# Editing a nanobody against a coiled coil domain-containing protein

The target is a coiled coil domain-containing protein from Planctomycetales.

Target sequence: MSDSNQPEQKKDMLAQLISSLKQERDEIALKIHLGKEDLKDEWEKLEARWNQLNDDYEPAKKAAAETADDVWQALKLVGDELKSGFQKIRKSL

Starting nanobody binder, numbered sequentially: QVQLVESGGGLVQAGGSLRLSCAASGFTLPIQAMAWYRQAPGKEREWVAAITGLIGLAKYADSVKGRFTISRDNAKNTVYLQMNSLKPEDTAVYYCYVYAGRSYWGQGTQVTVSA

Structure prediction before any mutation:
Amino acid sequence: MSDSNQPEQKKDMLAQLISSLKQERDEIALKIHLGKEDLKDEWEKLEARWNQLNDDYEPAKKAAAETADDVWQALKLVGDELKSGFQKIRKSL
Amino acid sequence: QVQLVESGGGLVQAGGSLRLSCAASGFTLPIQAMAWYRQAPGKEREWVAAITGLIGLAKYADSVKGRFTISRDNAKNTVYLQMNSLKPEDTAVYYCYVYAGRSYWGQGTQVTVSA
Repeated sequence: MSDSNQPEQKKDMLAQLISSLKQERDEIALKIHLGKEDLKDEWEKLEARWNQLNDDYEPAKKAAAETADDVWQALKLVGDELKSGFQKIRKSL
Repeated sequence: QVQLVESGGGLVQAGGSLRLSCAASGFTLPIQAMAWYRQAPGKEREWVAAITGLIGLAKYADSVKGRFTISRDNAKNTVYLQMNSLKPEDTAVYYCYVYAGRSYWGQGTQVTVSA
């Protein structure tokens, strides 16, 4: 009686996190460009890590059926770090 | 050549401690996160702990929270797993793991905890 196919929730959570990070990254980048030079060095490190995460995420997403759970967990952890770093920068704007 | 080399395993009595190391080399970009997995005989490999490279955000499996601590030495490109209050259930081969465009696994180090 009644079957359910449980998708990999880590992948879905990561996709939502990536979307949120992209929006937040775009907003912070604009504010720093407009005059928050004292945050520039910290922001550049975070932005480089965002670019690296995004570059790693796209191939994993494209090959999603073949991507192991280990990959989604690793990428989610990096996304969580970026979320924390972005929130810290935002508080200083 | 990308390498992950684990060390620090061994035989220890229950209640004892061990410190594992994972030295990473050959990566062309900064390592964003490093994780420890373990696999006991006849069981699937399970995630144990991970730490991120920029802020040092650490996360743990419930089974090891409060007993294991992960840390990182950026100058040596090395992560550590301090394992305290060891139990026989912790007996496994411990593997270091990095994802950087693809998965990289170390060769593993054996940890054996006797009753």

All structures and binding effects here are computed predictions, not experimental measurements.

## 1. Ile31Tyr

Binder Ile31, in CDR1, has no steady target contact. Does Ile31Tyr reduce binding?

Prediction: No, it increases it, and this becomes the running best. The backbones of binder Tyr31 and Pro30 now hydrogen-bond to target Arg49, while binder Gln32 loses its bond to target Asp56. The benefit may come from a repositioned loop.

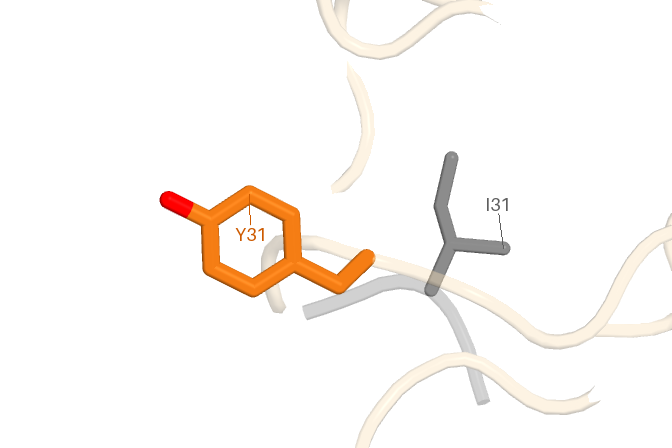
Ile31Tyr, old binder overlaid on the new pose, with the old side chain gray and the new orange; target residues, blue elsewhere, are too distant to draw. The close-ups each come from a single predicted structure, whose polar contacts are dashed; the text counts only contacts that most of the models share.

## 2. Leu57Asn

Binder Leu57, in CDR2, rests against target Glu81. Would Leu57Asn be a gain or a loss for binding?

Prediction: A large loss. No reliable pose emerges; a polar amide may be a poor substitute for leucine's nonpolar packing.

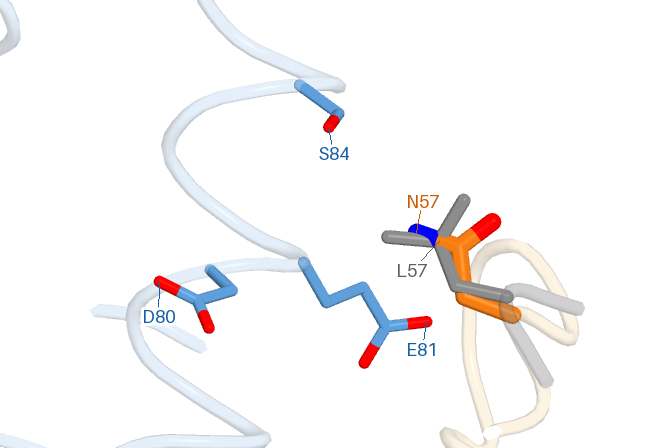
Leu57Asn beside target Asp80, Glu81 and Ser84.

## 3. Leu54Trp

Binder Leu54, in CDR2, nestles among target Lys45, Leu46, Arg49 and Glu81, its backbone hydrogen-bonding to that glutamate. Is Leu54Trp harmful or helpful?

Prediction: Very harmful, apparently. The binder cannot be placed with confidence, perhaps because tryptophan is too bulky here.

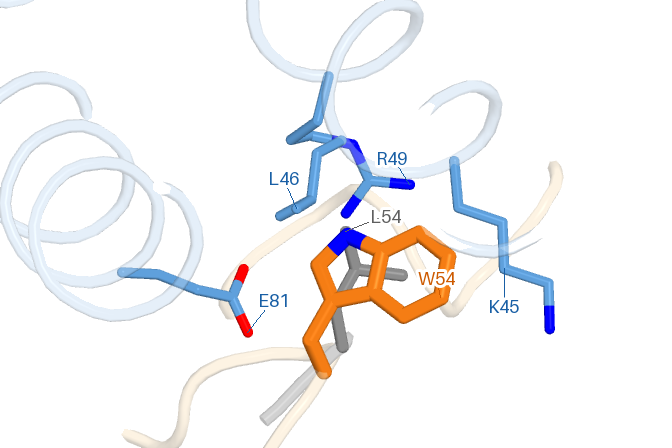
Leu54Trp overlaid on the earlier pose, with target Lys45, Leu46, Arg49 and Glu81.

## 4. Leu54Glu

Two of binder Leu54's partners, target Lys45 and Arg49, are positively charged. Does Leu54Glu loosen the binder's hold?

Prediction: Yes, greatly, leaving no dependable pose. Leucine probably uses the hydrocarbon stems of those side chains, where burying a charge is costly.

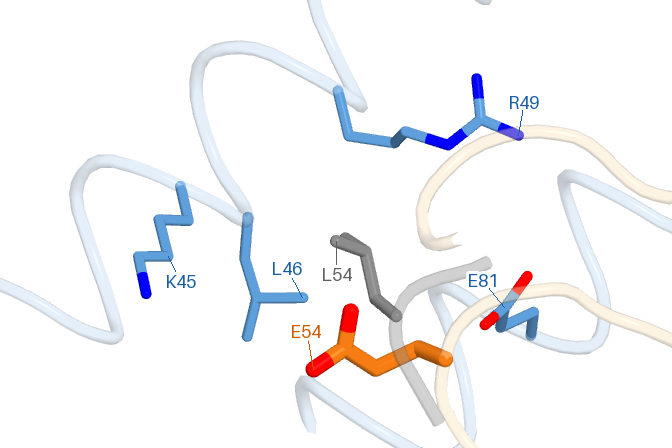
Leu54Glu among target Lys45, Leu46, Arg49 and Glu81.

## 5. Tyr31Leu

Binder Tyr31 meets target Arg49 through a backbone hydrogen bond. Does Tyr31Leu reduce binding?

Prediction: Yes, it reduces it. That bond survives, but binder Pro30 switches its bond from target Arg49 to Gln52, and binder Leu29 loses packing as Gln32 gains some. The side chain seems to act indirectly, through the loop.

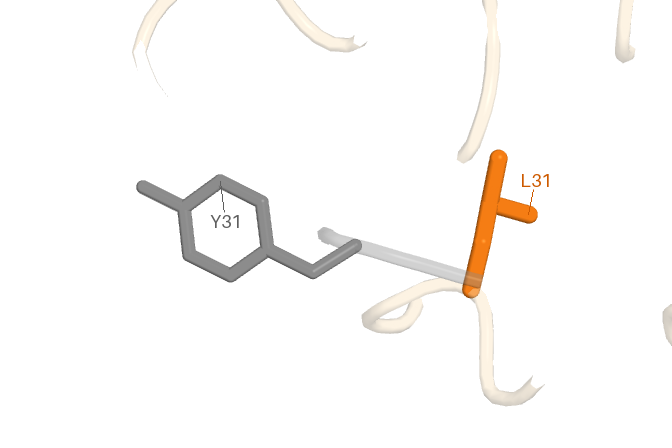
Tyr31Leu, old binder overlaid on the new pose, with no target residue near enough to draw.

## 6. Tyr97Trp

Binder Tyr97, in CDR3, lies against target Asp70. Would Tyr97Trp be a gain or a loss?

Prediction: A loss. Tryptophan contacts target Ala74 instead. Binder Ser103 gains a hydrogen bond to target Asp70, but binder Gly101 loses one to target Asp56, suggesting that the larger ring displaces CDR3.

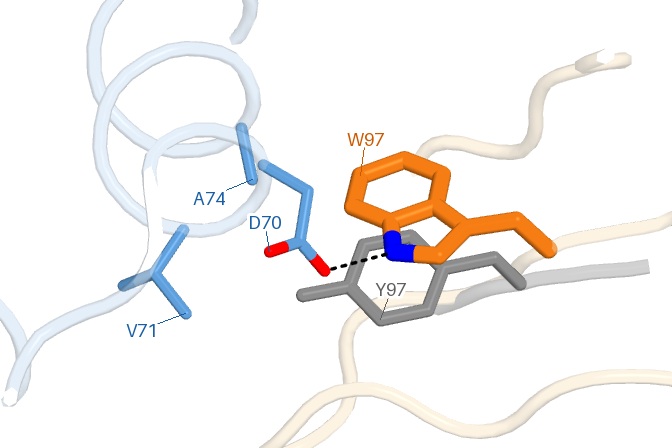
Tyr97Trp beside target Asp70, Val71 and Ala74.

## 7. Leu54Arg

Binder Leu54 touches the target's acidic Glu81 as well as Lys45, Leu46 and Arg49. Is Leu54Arg harmful or helpful?

Prediction: Very harmful, apparently, with no trustworthy pose. Repulsion from the basic neighbours may contribute, but all three replacements point to a need for a compact nonpolar side chain.

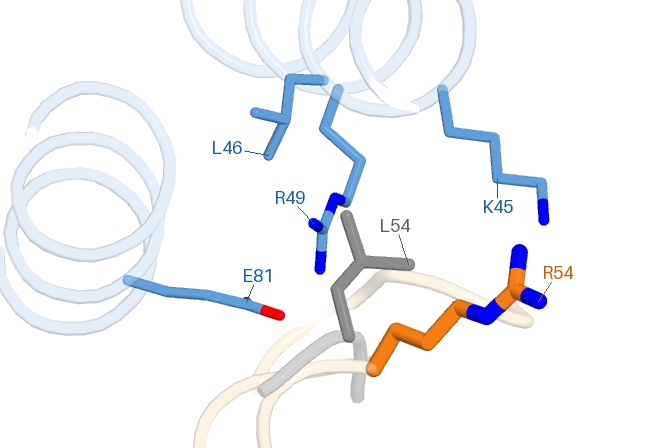
Leu54Arg among target Lys45, Leu46, Arg49 and Glu81.

## 8. Gln32Ser + Lys59Tyr

Binder Gln32, in CDR1, hydrogen-bonds to target Gln52. Binder Lys59, in CDR2, forms a salt bridge with target Asp80, touches Leu77 and sits near the like-charged Lys76. Does Gln32Ser + Lys59Tyr weaken the hold?

Prediction: Yes, severely, and the pose becomes uncertain. Losing the salt bridge or shortening the glutamine could be responsible; the effects cannot be separated.

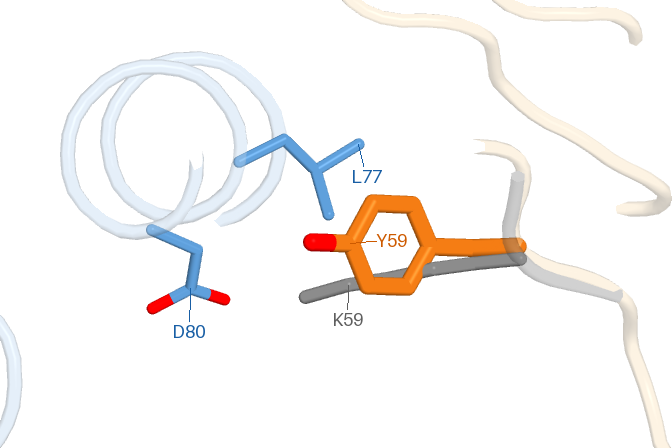
Lys59Tyr beside target Leu77 and Asp80.

## 9. Gln32Ser + Gly56Leu

Binder Gln32 bonds to target Gln52, while CDR2's Gly56 only grazes target Glu81. Does Gln32Ser + Gly56Leu reduce binding?

Prediction: Yes, it reduces it. Serine merely brushes target Arg49, and leucine adds no real packing against target Glu81. The missing hydrogen bond or the loss of glycine's flexibility may be the cause.

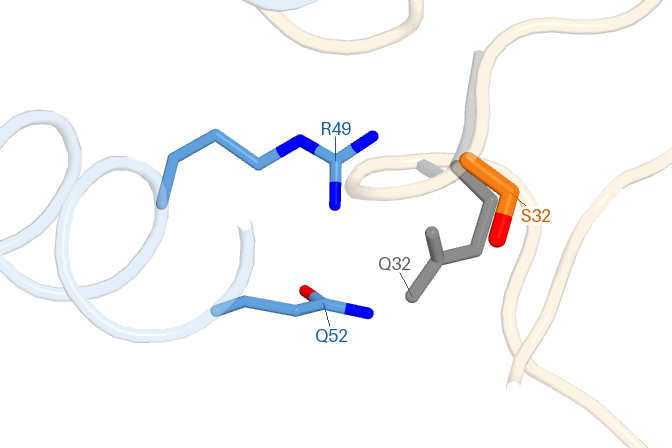
Gln32Ser beside target Arg49 and Gln52.

## 10. Tyr97Leu

In the running best, binder Tyr97 still leans on target Asp70. Would Tyr97Leu be a gain or a loss?

Prediction: A large loss, without a convincing pose. Since tryptophan also falls short, the site seems to prefer an aromatic side chain of tyrosine's shape.

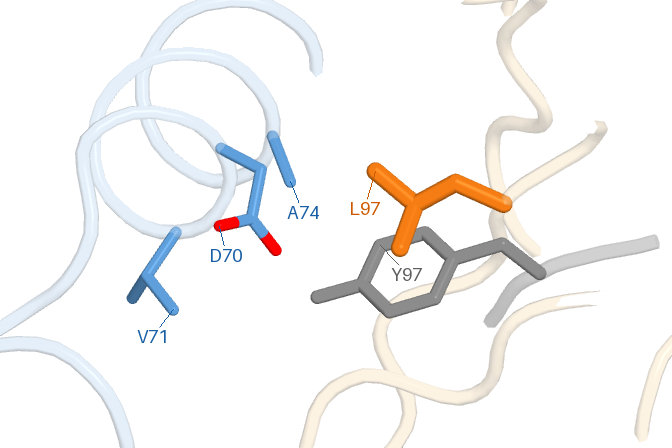
Tyr97Leu beside target Asp70, Val71 and Ala74.

## 11. Ala33Ser + Ser103Asn

Binder Ala33, in CDR1, sits against target Leu77, and CDR3's Ser103 skims target Val71. Is Ala33Ser + Ser103Asn harmful or helpful?

Prediction: Very harmful, apparently. The binder finds no clear placement. A hydroxyl beside the target's leucine may be unfavorable, though the larger asparagine could equally be to blame.

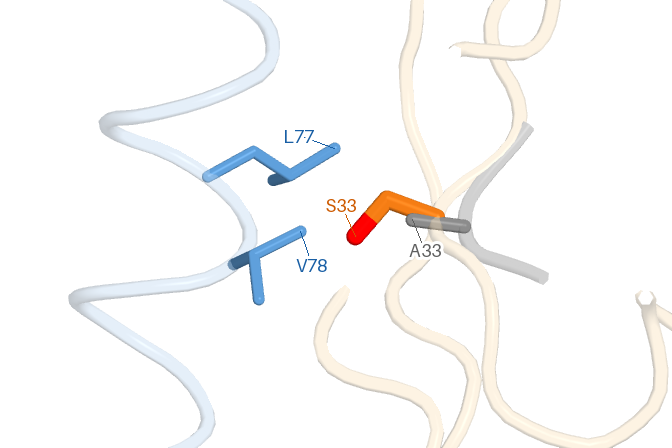
Ala33Ser overlaid on the earlier pose, with target Leu77 and Val78.

## 12. Gln32Ser + Thr52Phe

Binder Thr52, in CDR2, packs against target Leu77 and Glu81 and hydrogen-bonds to the latter; binder Gln32 bonds to target Gln52. Does Gln32Ser + Thr52Phe loosen the hold?

Prediction: Yes, greatly. The pose changes, with phenylalanine against target Asp56, Pro59, Ala60 and Val71, and serine just reaching target Asp55. The ring may not fit threonine's place, although neither edit is tested alone.

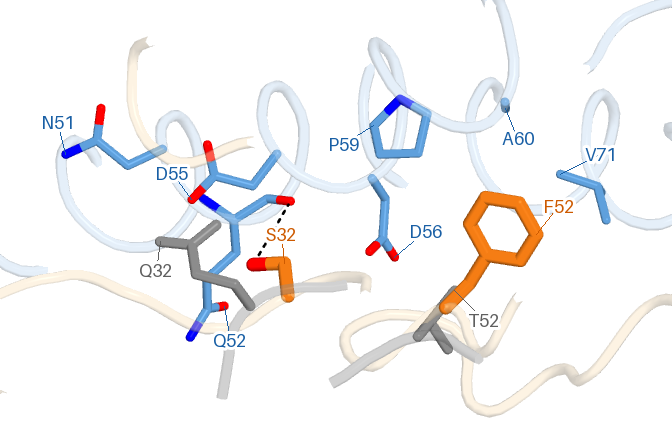
Gln32Ser + Thr52Phe, old binder overlaid on the new pose, with target Asn51, Gln52, Asp55, Asp56, Pro59, Ala60 and Val71.

## 13. Ala100Ser

Binder Ala100, in CDR3, lightly touches target Gln52 and Asp56. Does Ala100Ser reduce binding?

Prediction: No, binding roughly holds, but the edit is not kept. Serine hydrogen-bonds to target Gln52, perhaps only replacing a bond to water.

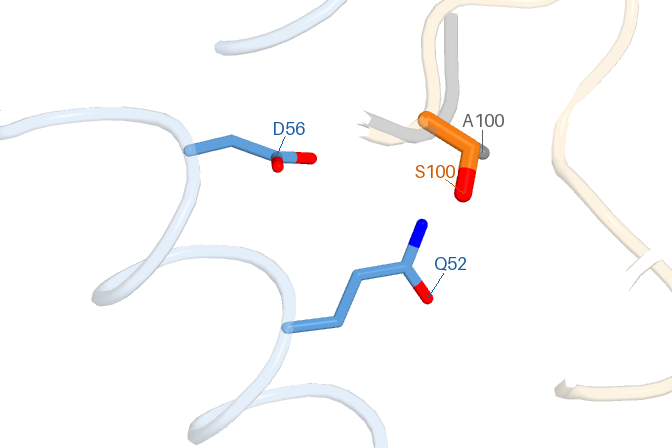
Ala100Ser beside target Gln52 and Asp56.

## 14. Ala100Arg

Binder Ala100 lies just within reach of target Gln52 and the acidic Asp56. Would Ala100Arg be a gain or a loss?

Prediction: A loss. Arginine forms no salt bridge, and binder Leu29 and Ala33 lose their packing. Its bulk may disturb CDR1.

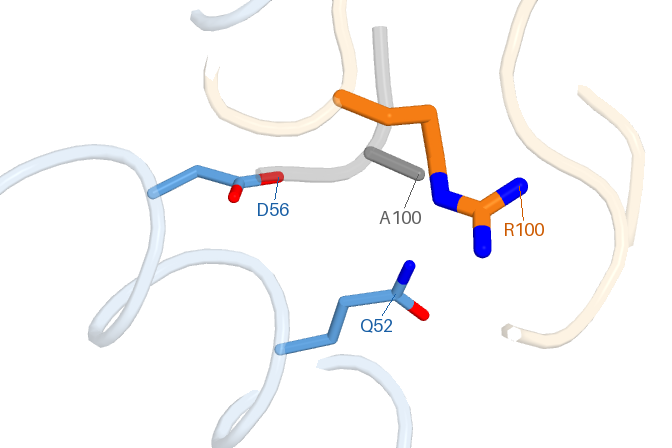
Ala100Arg beside target Gln52 and Asp56.

## 15. Ala33Leu

Binder Ala33 offers target Leu77 only a methyl group. Is Ala33Leu harmful or helpful?

Prediction: Helpful, apparently, and it joins Tyr31 in the running best. Leucine reaches both target Ala74 and Leu77, while binder Tyr97 gains hydrogen bonds to target Asp70's side chain and backbone. Fuller coverage of this nonpolar helix face probably explains the gain.

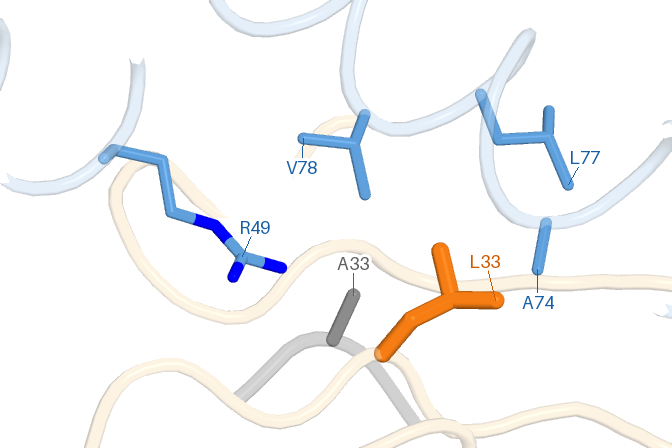
Ala33Leu among target Arg49, Ala74, Leu77 and Val78.

## 16. Tyr31Ile + Gly101Ser

Binder Tyr31's backbone bonds to target Arg49, and CDR3's Gly101 now scarcely meets target Asp56. Does Tyr31Ile + Gly101Ser weaken the hold?

Prediction: No, the hold becomes firmer, and both edits are carried forward. Isoleucine keeps the backbone bond, while binder Ser101 and Gln32 each hydrogen-bond to target Gln52 and Asp56. This network plausibly helps, but neither edit can be credited alone.

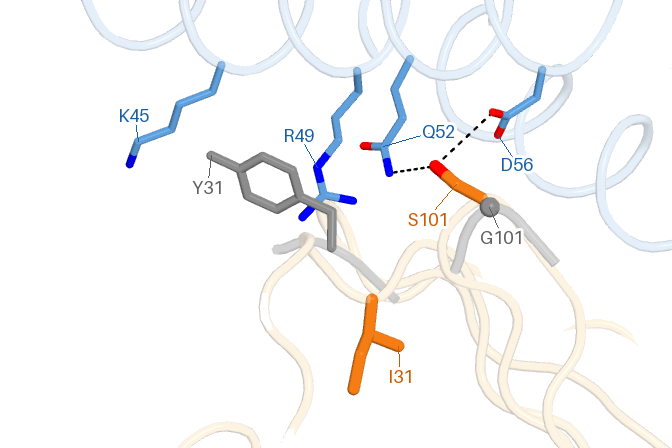
Tyr31Ile + Gly101Ser with target Lys45, Arg49, Gln52 and Asp56.

## 17. Tyr99Phe

Binder Tyr99, in CDR3, lies against target Asp56, Ala74 and Leu75 and hydrogen-bonds to the aspartate. Does Tyr99Phe reduce binding?

Prediction: No, binding stays about level, and the running best is unchanged. Phenylalanine loses the bond but contacts target Val71, Ala74 and Leu75, suggesting that the ring matters more than the hydroxyl.

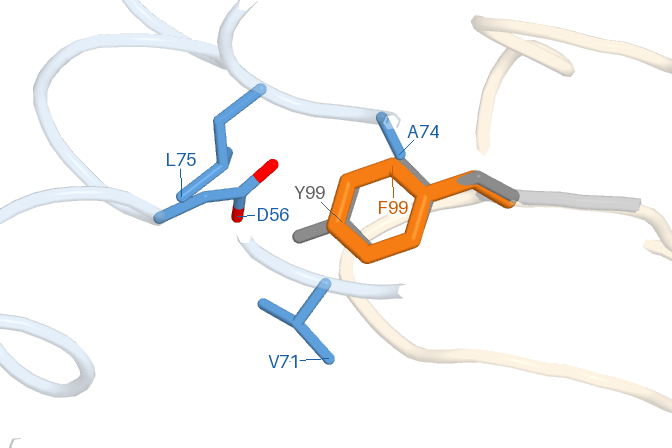
Tyr99Phe among target Asp56, Val71, Ala74 and Leu75.

## 18. Ser103Thr

Binder Ser103 now hydrogen-bonds to target Asp70. Would Ser103Thr be a gain or a loss?

Prediction: Neither one, and serine stays. Threonine only brushes target Asp70 and Val71, so the bond seems to contribute little.

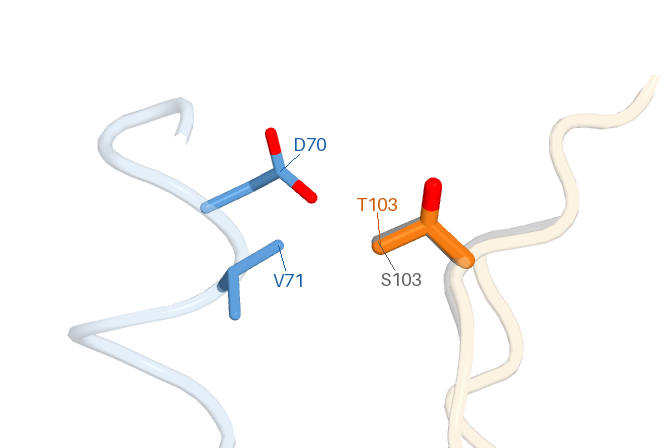
Ser103Thr beside target Asp70 and Val71.

## What this target wants from a binder

The overall best is design 16, with far better predicted binding than the start and a moderately confident modelled interface. With position 31 back to isoleucine, its net change is Ala33Leu + Gly101Ser.

Final sequence: QVQLVESGGGLVQAGGSLRLSCAASGFTLPIQLMAWYRQAPGKEREWVAAITGLIGLAKYADSVKGRFTISRDNAKNTVYLQMNSLKPEDTAVYYCYVYASRSYWGQGTQVTVSA

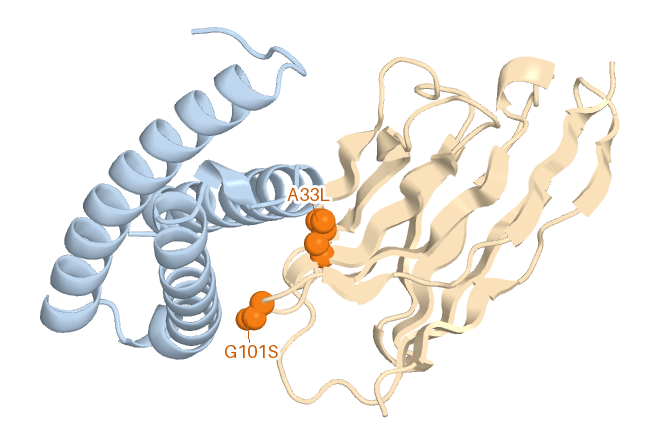
The final complex, target pale blue and binder pale orange, with the side chains changed by Ala33Leu + Gly101Ser as orange spheres.

The predictions favor leucine at two binder positions: 54, against target Lys45, Leu46 and Arg49, and 33, against target Ala74 and Leu77. They also favor keeping binder Leu57, tyrosine at 97 against target Asp70, and tyrosine or phenylalanine at 99.

Around this packing, the favored design places uncharged hydrogen-bonding groups: binder Thr52 at target Glu81, and binder Gln32 and Ser101 at target Gln52 and Asp56. The evidence for these comes from paired edits.

On the binder, the predictions argue against charge or great bulk at 54, asparagine at 57, leucine or tryptophan at 97, leucine at 31 and arginine at 100.